# Substitutions in a nanobody against a DUF1876 protein

The target was a DUF1876 domain-containing protein from Actinomycetota.

Target sequence: MMKAHFTGQTRDGRTVTWERGEWSGDPTLVRQADALRRDDDSMRGIATAIAAVVGADGQVSEALRQALDGD

Starting nanobody, numbered sequentially along the chain: QVQLVESGGGSVQAGGSLRLSCAASGSISSLNSMGWYRQAPGKQRELVAAITSRRSKYYADFVKGRFTISRDNAKNTVYLQMNSLKPEDTAVYYCKALRFGSSSSDDAYDYWGQGTQVTVSS

Folding the sequences together gives this model.
Amino acid sequence: MMKAHFTGQTRDGRTVTWERGEWSGDPTLVRQADALRRDDDSMRGIATAIAAVVGADGQVSEALRQALDGD
Amino acid sequence: QVQLVESGGGSVQAGGSLRLSCAASGSISSLNSMGWYRQAPGKQRELVAAITSRRSKYYADFVKGRFTISRDNAKNTVYLQMNSLKPEDTAVYYCKALRFGSSSSDDAYDYWGQGTQVTVSS
């Protein structure tokens, strides 16, 4: 938890980051991701929300991808 | 291989309702999220609503409580219930599914339905 941070980047270069309970990045992506994790504070829930907003054409950090794989 | 089949579009009068369906089939166990987008002629495609595999939902501001996204896991189908329709809602509506593969070597894919026309007349 303290060592992990999740970052996603859309193809056009906008970013959204979750670290230690705080969002940063593009305001629209933050609003969308925060809504998409609203009832799920788990690491996998946060990762799922970021993946959804950056889409298949975007990039996600390795920590985020590992959380999606679900240990 | 994920296939998406949309249905439920059509023509209605302003104030009417429509229910869009998007049935997903194929390799669907790893779907991250599904959503509805719309595109009117000459406009950019815009997100209307989304739902994740963890059942969290997002609605665009212009929805203002008029639309509801939901999922029937047994049928692998996502719905968009559209109430209080306005002429401004006229567009082709597209279902999208995002598949994220397992780590390291799998590519992510966006899958799109064929689109279904919604026409709202005054």

All structures and binding effects described here were computed, not measured.

## Step 1: N32->L, K57->T and D107->F

The nanobody received N32->L in CDR1, K57->T in CDR2 and D107->F in CDR3, and the result was a predicted gain. D107 had made no lasting contact, whereas F107 lay against target A51, A56, V60 and L68, a nonpolar patch well suited to an aromatic ring. Binder position 32 traded a hydrogen bond to the backbone of target T48 for contact with L68. T57, like the lysine before it, only grazed target A35 and L36.

Binder F100 left target A51 and V60 and picked up D69, while binder R54 lost touch with T48. Better burial of the nonpolar patch is a plausible explanation, although no single substitution can take the credit. All three were carried forward as the parent sequence.

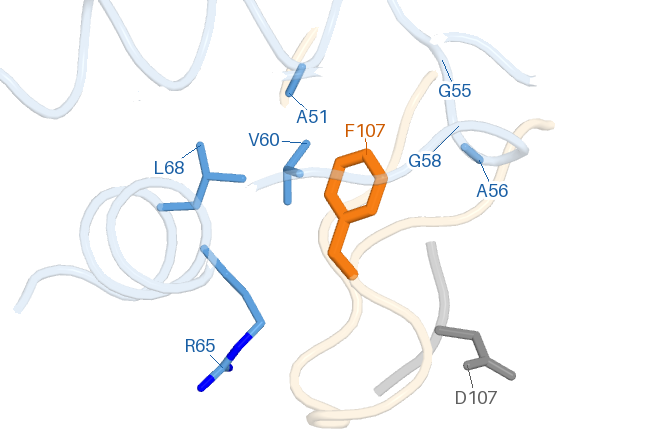
D107->F near target A51, A56, V60 and L68, with the old binder laid onto the new pose, the old side chain gray, the new one orange and target residues blue. In every panel, a dashed line is a polar contact in that particular model; only those that persist from model to model count as bonds in the text.

## Step 2: T57->I, L98->H and Y109->F

Combining T57->I in CDR2 with L98->H and Y109->F in CDR3 was predicted to be very damaging. The variant could not be placed reliably on the target, so only the old contacts offered clues. Binder T57 and Y109 had been peripheral, but L98 had covered target A51, G55 and A56. A polar histidine may fit that surface poorly, though it was never tested alone. The parent sequence was kept.

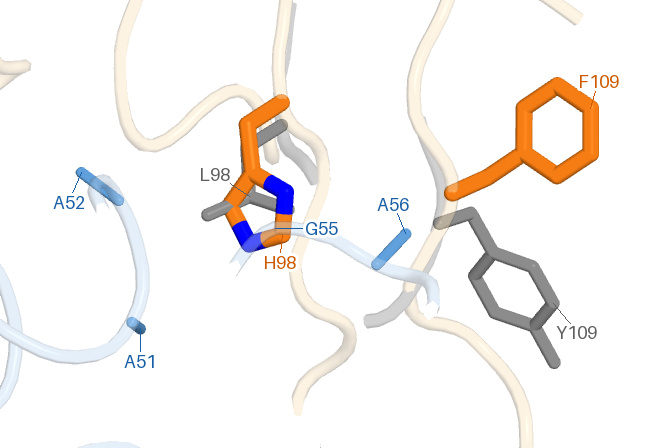
L98->H and Y109->F, with target A51, A52, G55 and A56.

## Step 3: R54->S, Y58->M and F107->I

R54->S and Y58->M in CDR2, together with F107->I in CDR3, brought a large predicted loss. No dependable binding geometry emerged, and the set was dropped. In the parent sequence, binder R54 had formed a salt bridge with target D40 and a hydrogen bond with S42, Y58 had rested on target Q32, A35 and L36, and F107 had covered the nonpolar patch. Removing a charge and two rings at once may have weakened both loops' hold.

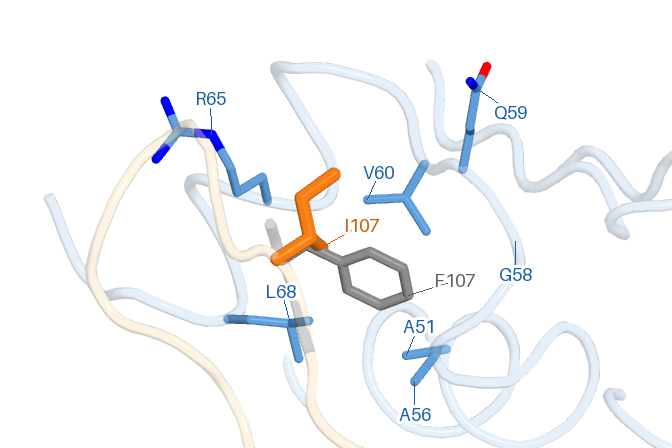
F107->I, with target A51, A56, V60, R65 and L68.

## Step 4: L32->W, T52->H and R54->L

The next variant, with L32->W in CDR1 and T52->H and R54->L in CDR2, was predicted to destabilize the complex severely. Its position on the target was uncertain. Binder L32 had sat against target L68, and T52 against L36 and T48, so larger rings could have crowded either site. Leucine at 54 also could not reproduce arginine's polar interactions. The cause remained unresolved, and none of the three was retained.

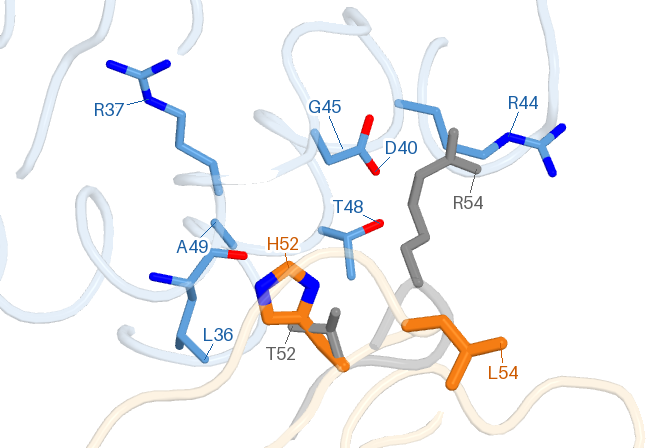
R54->L and T52->H laid onto the parent's pose, near target L36, D40, R44 and T48.

## Step 5: L32->F, F100->H and F107->L

L32->F in CDR1, with F100->H and F107->L in CDR3, was predicted to be highly deleterious. No credible complex was obtained, and the parent sequence stayed. All three original residues had touched target L68, with binder F100 also reaching R65 and D69. Reshaping them together may have spoiled their shared fit around that leucine, even though two of the replacements were still hydrophobic.

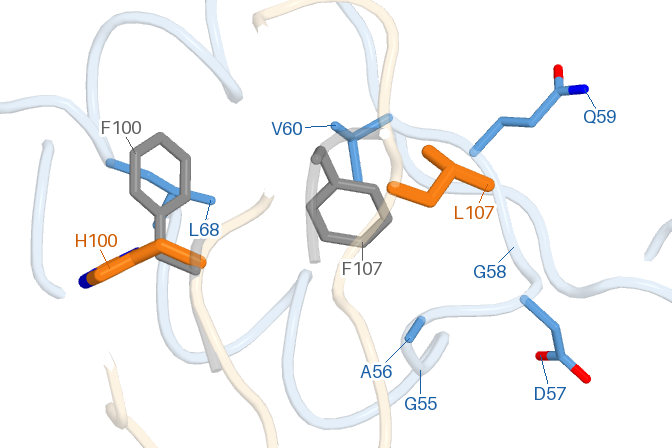
F107->L and F100->H laid onto the parent's pose, near target G55, A56, V60 and L68.

## Step 6: A108->G

On its own, A108->G in CDR3 was predicted to be harmful. The alanine's methyl group had pressed against target A56, which glycine hardly reached. The rest of the loop's contacts shifted too: binder L98 lost target G55, and F107 exchanged L68 for V54. New hydrogen bonds from the backbones of binder S103 and D106 to target R65 did not compensate. Alanine probably both filled a small space and restrained the loop, and it was kept.

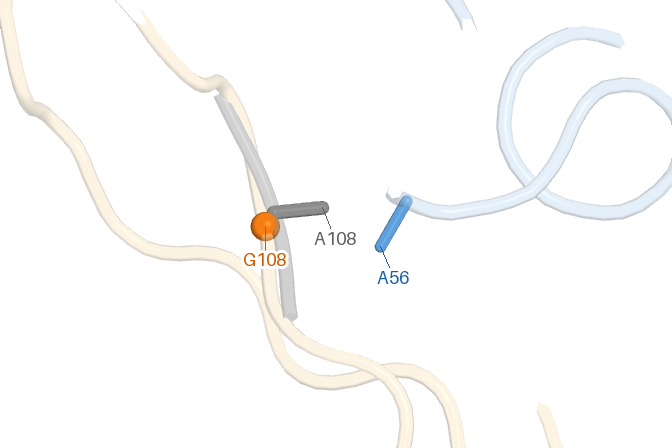
A108->G beside target A56.

## Step 7: D110->Q

A large predicted loss followed D110->Q in CDR3. Binder D110 had leaned on target A56 and hydrogen-bonded to its backbone, while lying close to the like-charged D57. Removing that repulsion might have seemed useful, yet the glutamine variant had no trustworthy placement. The shorter aspartate may fit this spot or support the loop better, but the contacts did not fully explain so large an effect. D110 stayed.

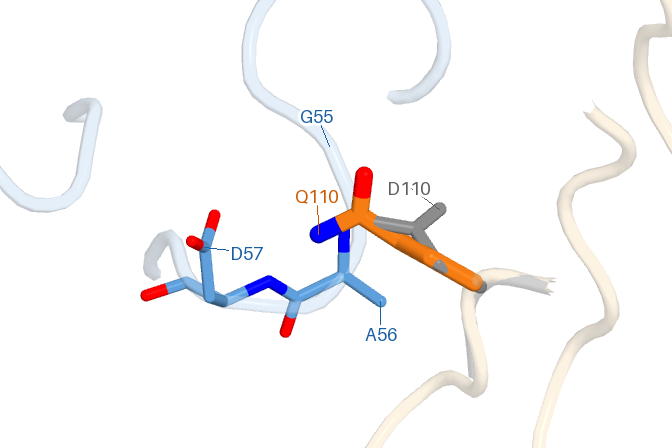
D110->Q laid onto the parent's pose, near target G55, A56 and D57.

## Step 8: S56->G

S56->G in CDR2 was predicted to be beneficial. Serine had touched target L36 and hydrogen-bonded to its backbone, whereas glycine only brushed it. Nearby, binder R54 gained contact with target G45 and lay less closely against D40, while keeping the salt bridge.

Losing a hydrogen bond does not explain a gain. One possibility is that glycine, with no side chain and more backbone freedom, let the loop settle more comfortably. G56 became part of the parent sequence.

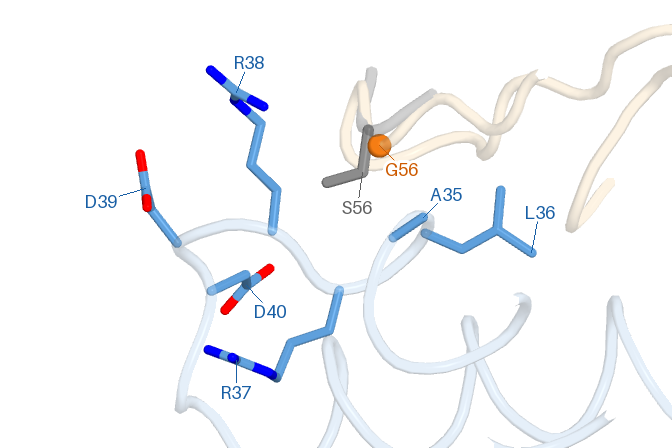
S56->G beside target A35, L36, R37 and D40.

## Step 9: L32->T, R54->L and F100->K

L32->T in CDR1, R54->L in CDR2 and F100->K in CDR3 were together predicted to be strongly harmful. The modelling found no convincing arrangement, and the variant was discarded. It gave up binder R54's salt bridge to target D40 and replaced two hydrophobic partners of target L68 with polar residues. Lysine at 100 might have paired with target D69, but it would also have brought positive charge near R65.

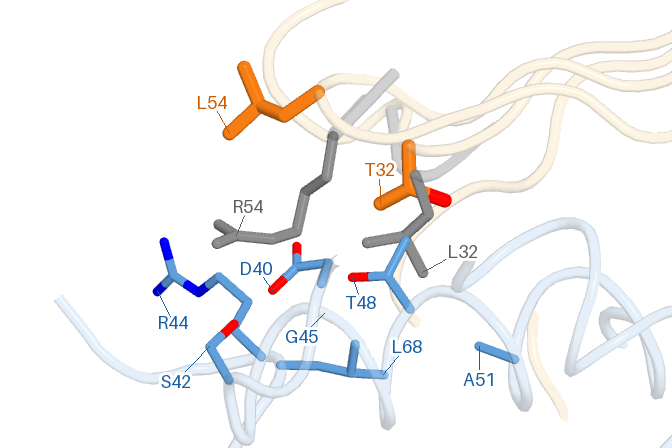
R54->L and L32->T laid onto the parent's pose, near target D40, S42, R44, T48 and L68.

## Step 10: D106->S

In CDR3, D106->S was predicted to be neutral. Aspartate had no persistent partner on the target, while serine made a hydrogen bond to the backbone of target A56. An exposed hydrogen bond often just replaces one with water, which may be why this one brought no clear advantage. The parent sequence kept D106.

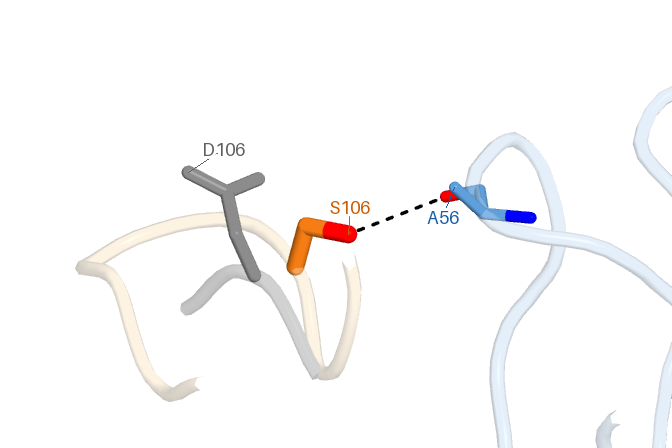
D106->S beside target A56.

## Step 11: G101->S

Another CDR3 substitution, G101->S, was predicted to be tolerated, with no real gain. Glycine had made no regular contact, and serine just skimmed target R65. The backbone of binder S103 gained a hydrogen bond to R65 as F100 lost its contact there. These changes may have offset each other, and the substitution was not adopted.

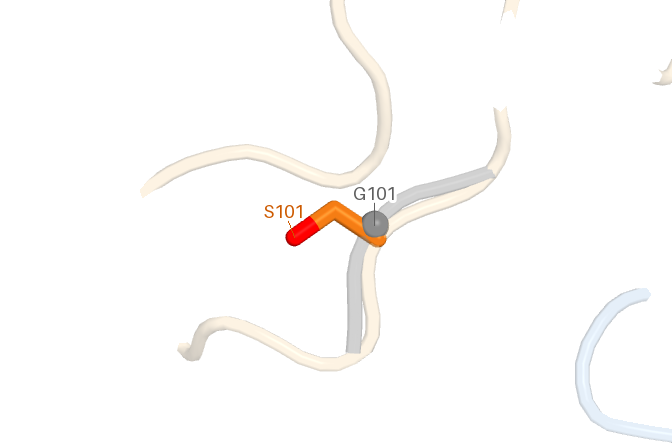
G101->S, with no target residue close enough to be drawn.

## Step 12: R54->F

R54->F in CDR2 gave a predicted loss. Phenylalanine preserved the contacts with target R44 and G45, added T48 and removed a positive charge from beside R44. However, it could make neither the salt bridge to target D40 nor the hydrogen bond to S42. This single substitution suggested that those polar interactions were worth more than the extra nonpolar contact. R54 was retained.

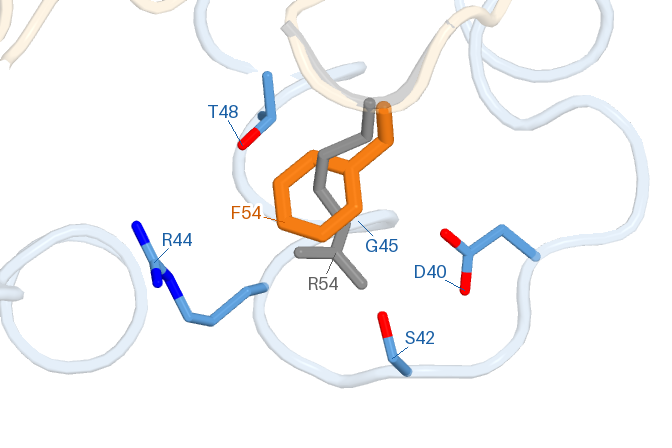
R54->F among target D40, S42, R44, G45 and T48.

## Step 13: R99->K

The conservative CDR3 substitution R99->K was predicted to be harmless, leaving the design about level with the parent sequence. Neither side chain engaged the target consistently, and both carry a positive charge, so little at the interface had reason to change. R99 remained.

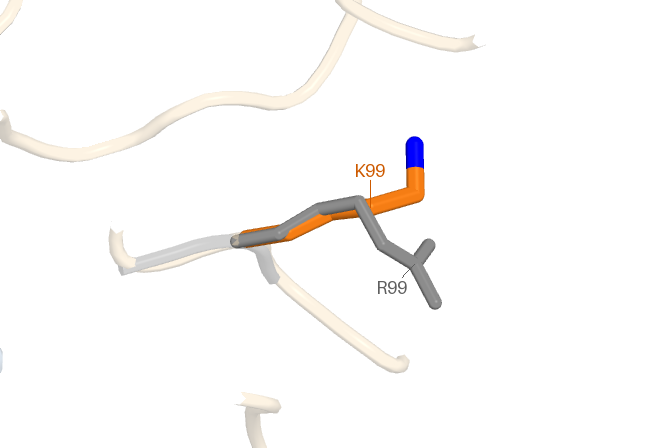
R99->K, with no target residue within drawing range.

## Step 14: G56->F

G56->F in CDR2 was predicted to destabilize the complex greatly. Glycine had sat just within reach of target L36, and with phenylalanine there, no well-defined binding mode was found. Sparse contact did not necessarily mean spare room: the ring may have collided with the target or forced the loop out of shape. This fit the earlier preference for glycine over serine, and G56 was kept.

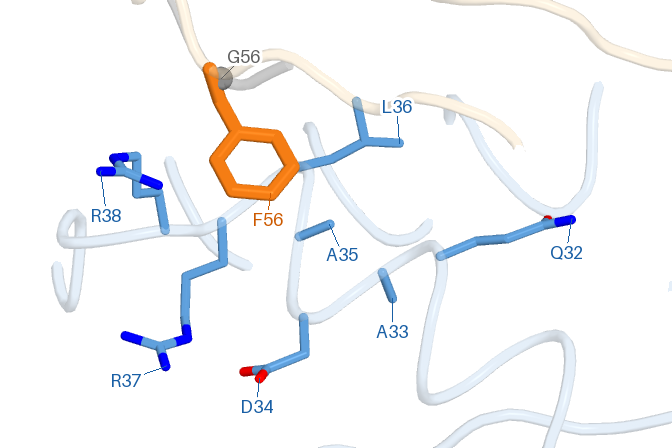
G56->F laid onto the parent's pose, near target A35, L36 and R37.

## Step 15: G56->S, F100->Y and F107->G

G56->S in CDR2, combined with F100->Y and F107->G in CDR3, was predicted to be very deleterious. In the parent sequence, binder F107 had spanned target A51, G55, V60, R65 and L68, while glycine managed only a glancing contact with R65. Binder Y100 gained target A51 but lost D69.

Binder S56 recovered its hydrogen bond to the L36 backbone, R54 again lay against target D40, and the backbones of G101 and S103 bonded to target R65. None of this rescued the variant, which was rejected. Losing the ring at 107 probably mattered, although returning to serine at 56 also undid an earlier predicted gain.

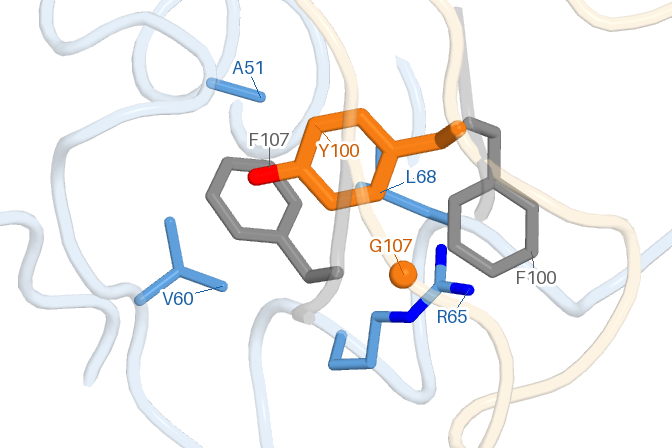
F107->G and F100->Y near target A51, V60, R65 and L68, with the old binder laid onto the new pose.

## Step 16: G56->W, A108->P and D110->G

For G56->W in CDR2 with A108->P and D110->G in CDR3, the predicted loss was large. The nanobody had no reliable orientation on the target, and the parent sequence stood. Tryptophan put bulk where phenylalanine had already fared badly. Binder A108 and D110 had both rested on target A56, and proline and glycine could also have altered their loop's backbone. Any of the three may have contributed.

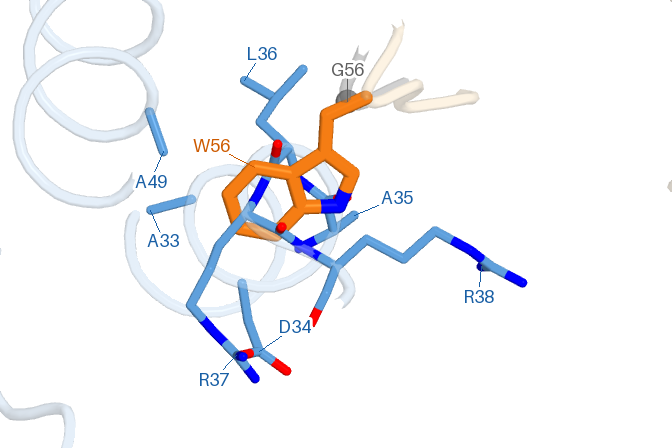
G56->W laid onto the parent's pose, near target A35, L36, R37 and A49.

## Step 17: L32->N, G56->S and F100->Y

L32->N in CDR1 and G56->S in CDR2, both starting residues, were combined with F100->Y in CDR3 and predicted to be highly damaging. Binder N32 and S56 regained their hydrogen bonds to the backbones of target T48 and L36, and R54 lay against D40 again, but position 32 no longer touched L68.

Binder Y100 took up target A51 and V60 and left D69, while F107 lost A51, V60 and L68. The two rings appeared to compete for the same patch, though the substitutions' effects could not be separated. The variant was not carried forward.

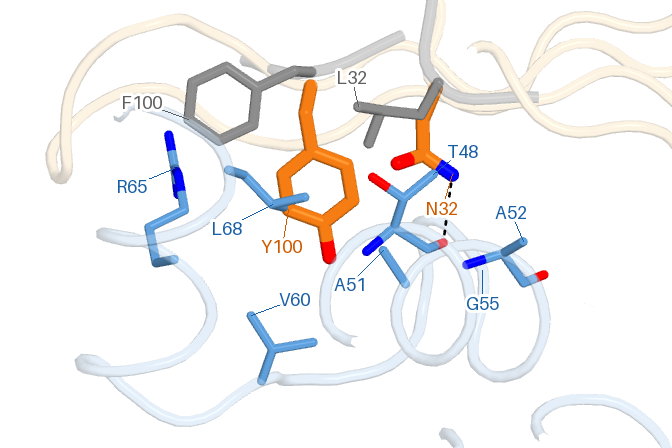
F100->Y and L32->N, with target T48, A51, V60, R65 and L68.

## The final design

The best design was the one reached in step 8, carrying N32->L, S56->G, K57->T and D107->F. Its interface was modelled with confidence, and it showed a large predicted gain over the starting nanobody.

Final sequence: QVQLVESGGGSVQAGGSLRLSCAASGSISSLLSMGWYRQAPGKQRELVAAITSRRGTYYADFVKGRFTISRDNAKNTVYLQMNSLKPEDTAVYYCKALRFGSSSSDFAYDYWGQGTQVTVSS

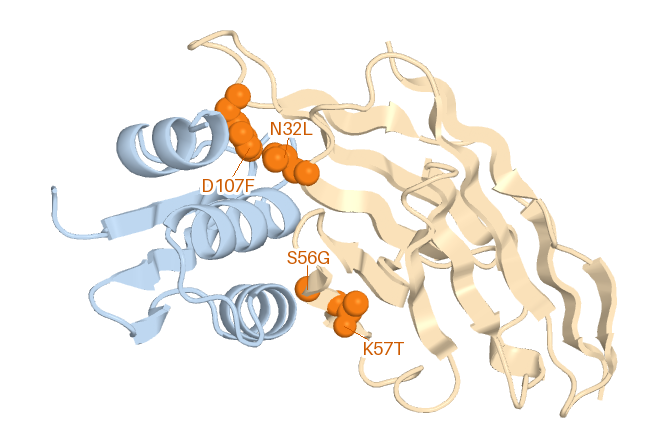
The whole final complex, with the target pale blue, the binder pale orange and side chains that differ from the start as orange spheres.

## What this target wants from a binder

The predictions favored hydrophobic cover for the target surface formed by A51, G55, A56, V60 and L68. Binder F107 sat at its center, with L98 on one side and L32 and F100 meeting L68 on the other. Those four positions were only changed in combinations, so their individual importance is inferred. Single substitutions gave firmer support for alanine at 108 and aspartate at 110, both against target A56.

In CDR2, the predictions favored arginine at 54, paired with target D40 and S42, and glycine at 56. Binder T52 and Y58 supplied a compact side chain and an aromatic ring around target L36, though neither was tested alone. Positions 99, 101 and 106 tolerated the modest changes tried.

By these predictions, a design should avoid bulk at 56, loss of the polar contacts at 54, glycine at 108 and glutamine at 110. It should also be wary of trading nonpolar cover for hydrogen bonds, since the variants that added such bonds here brought no predicted gain.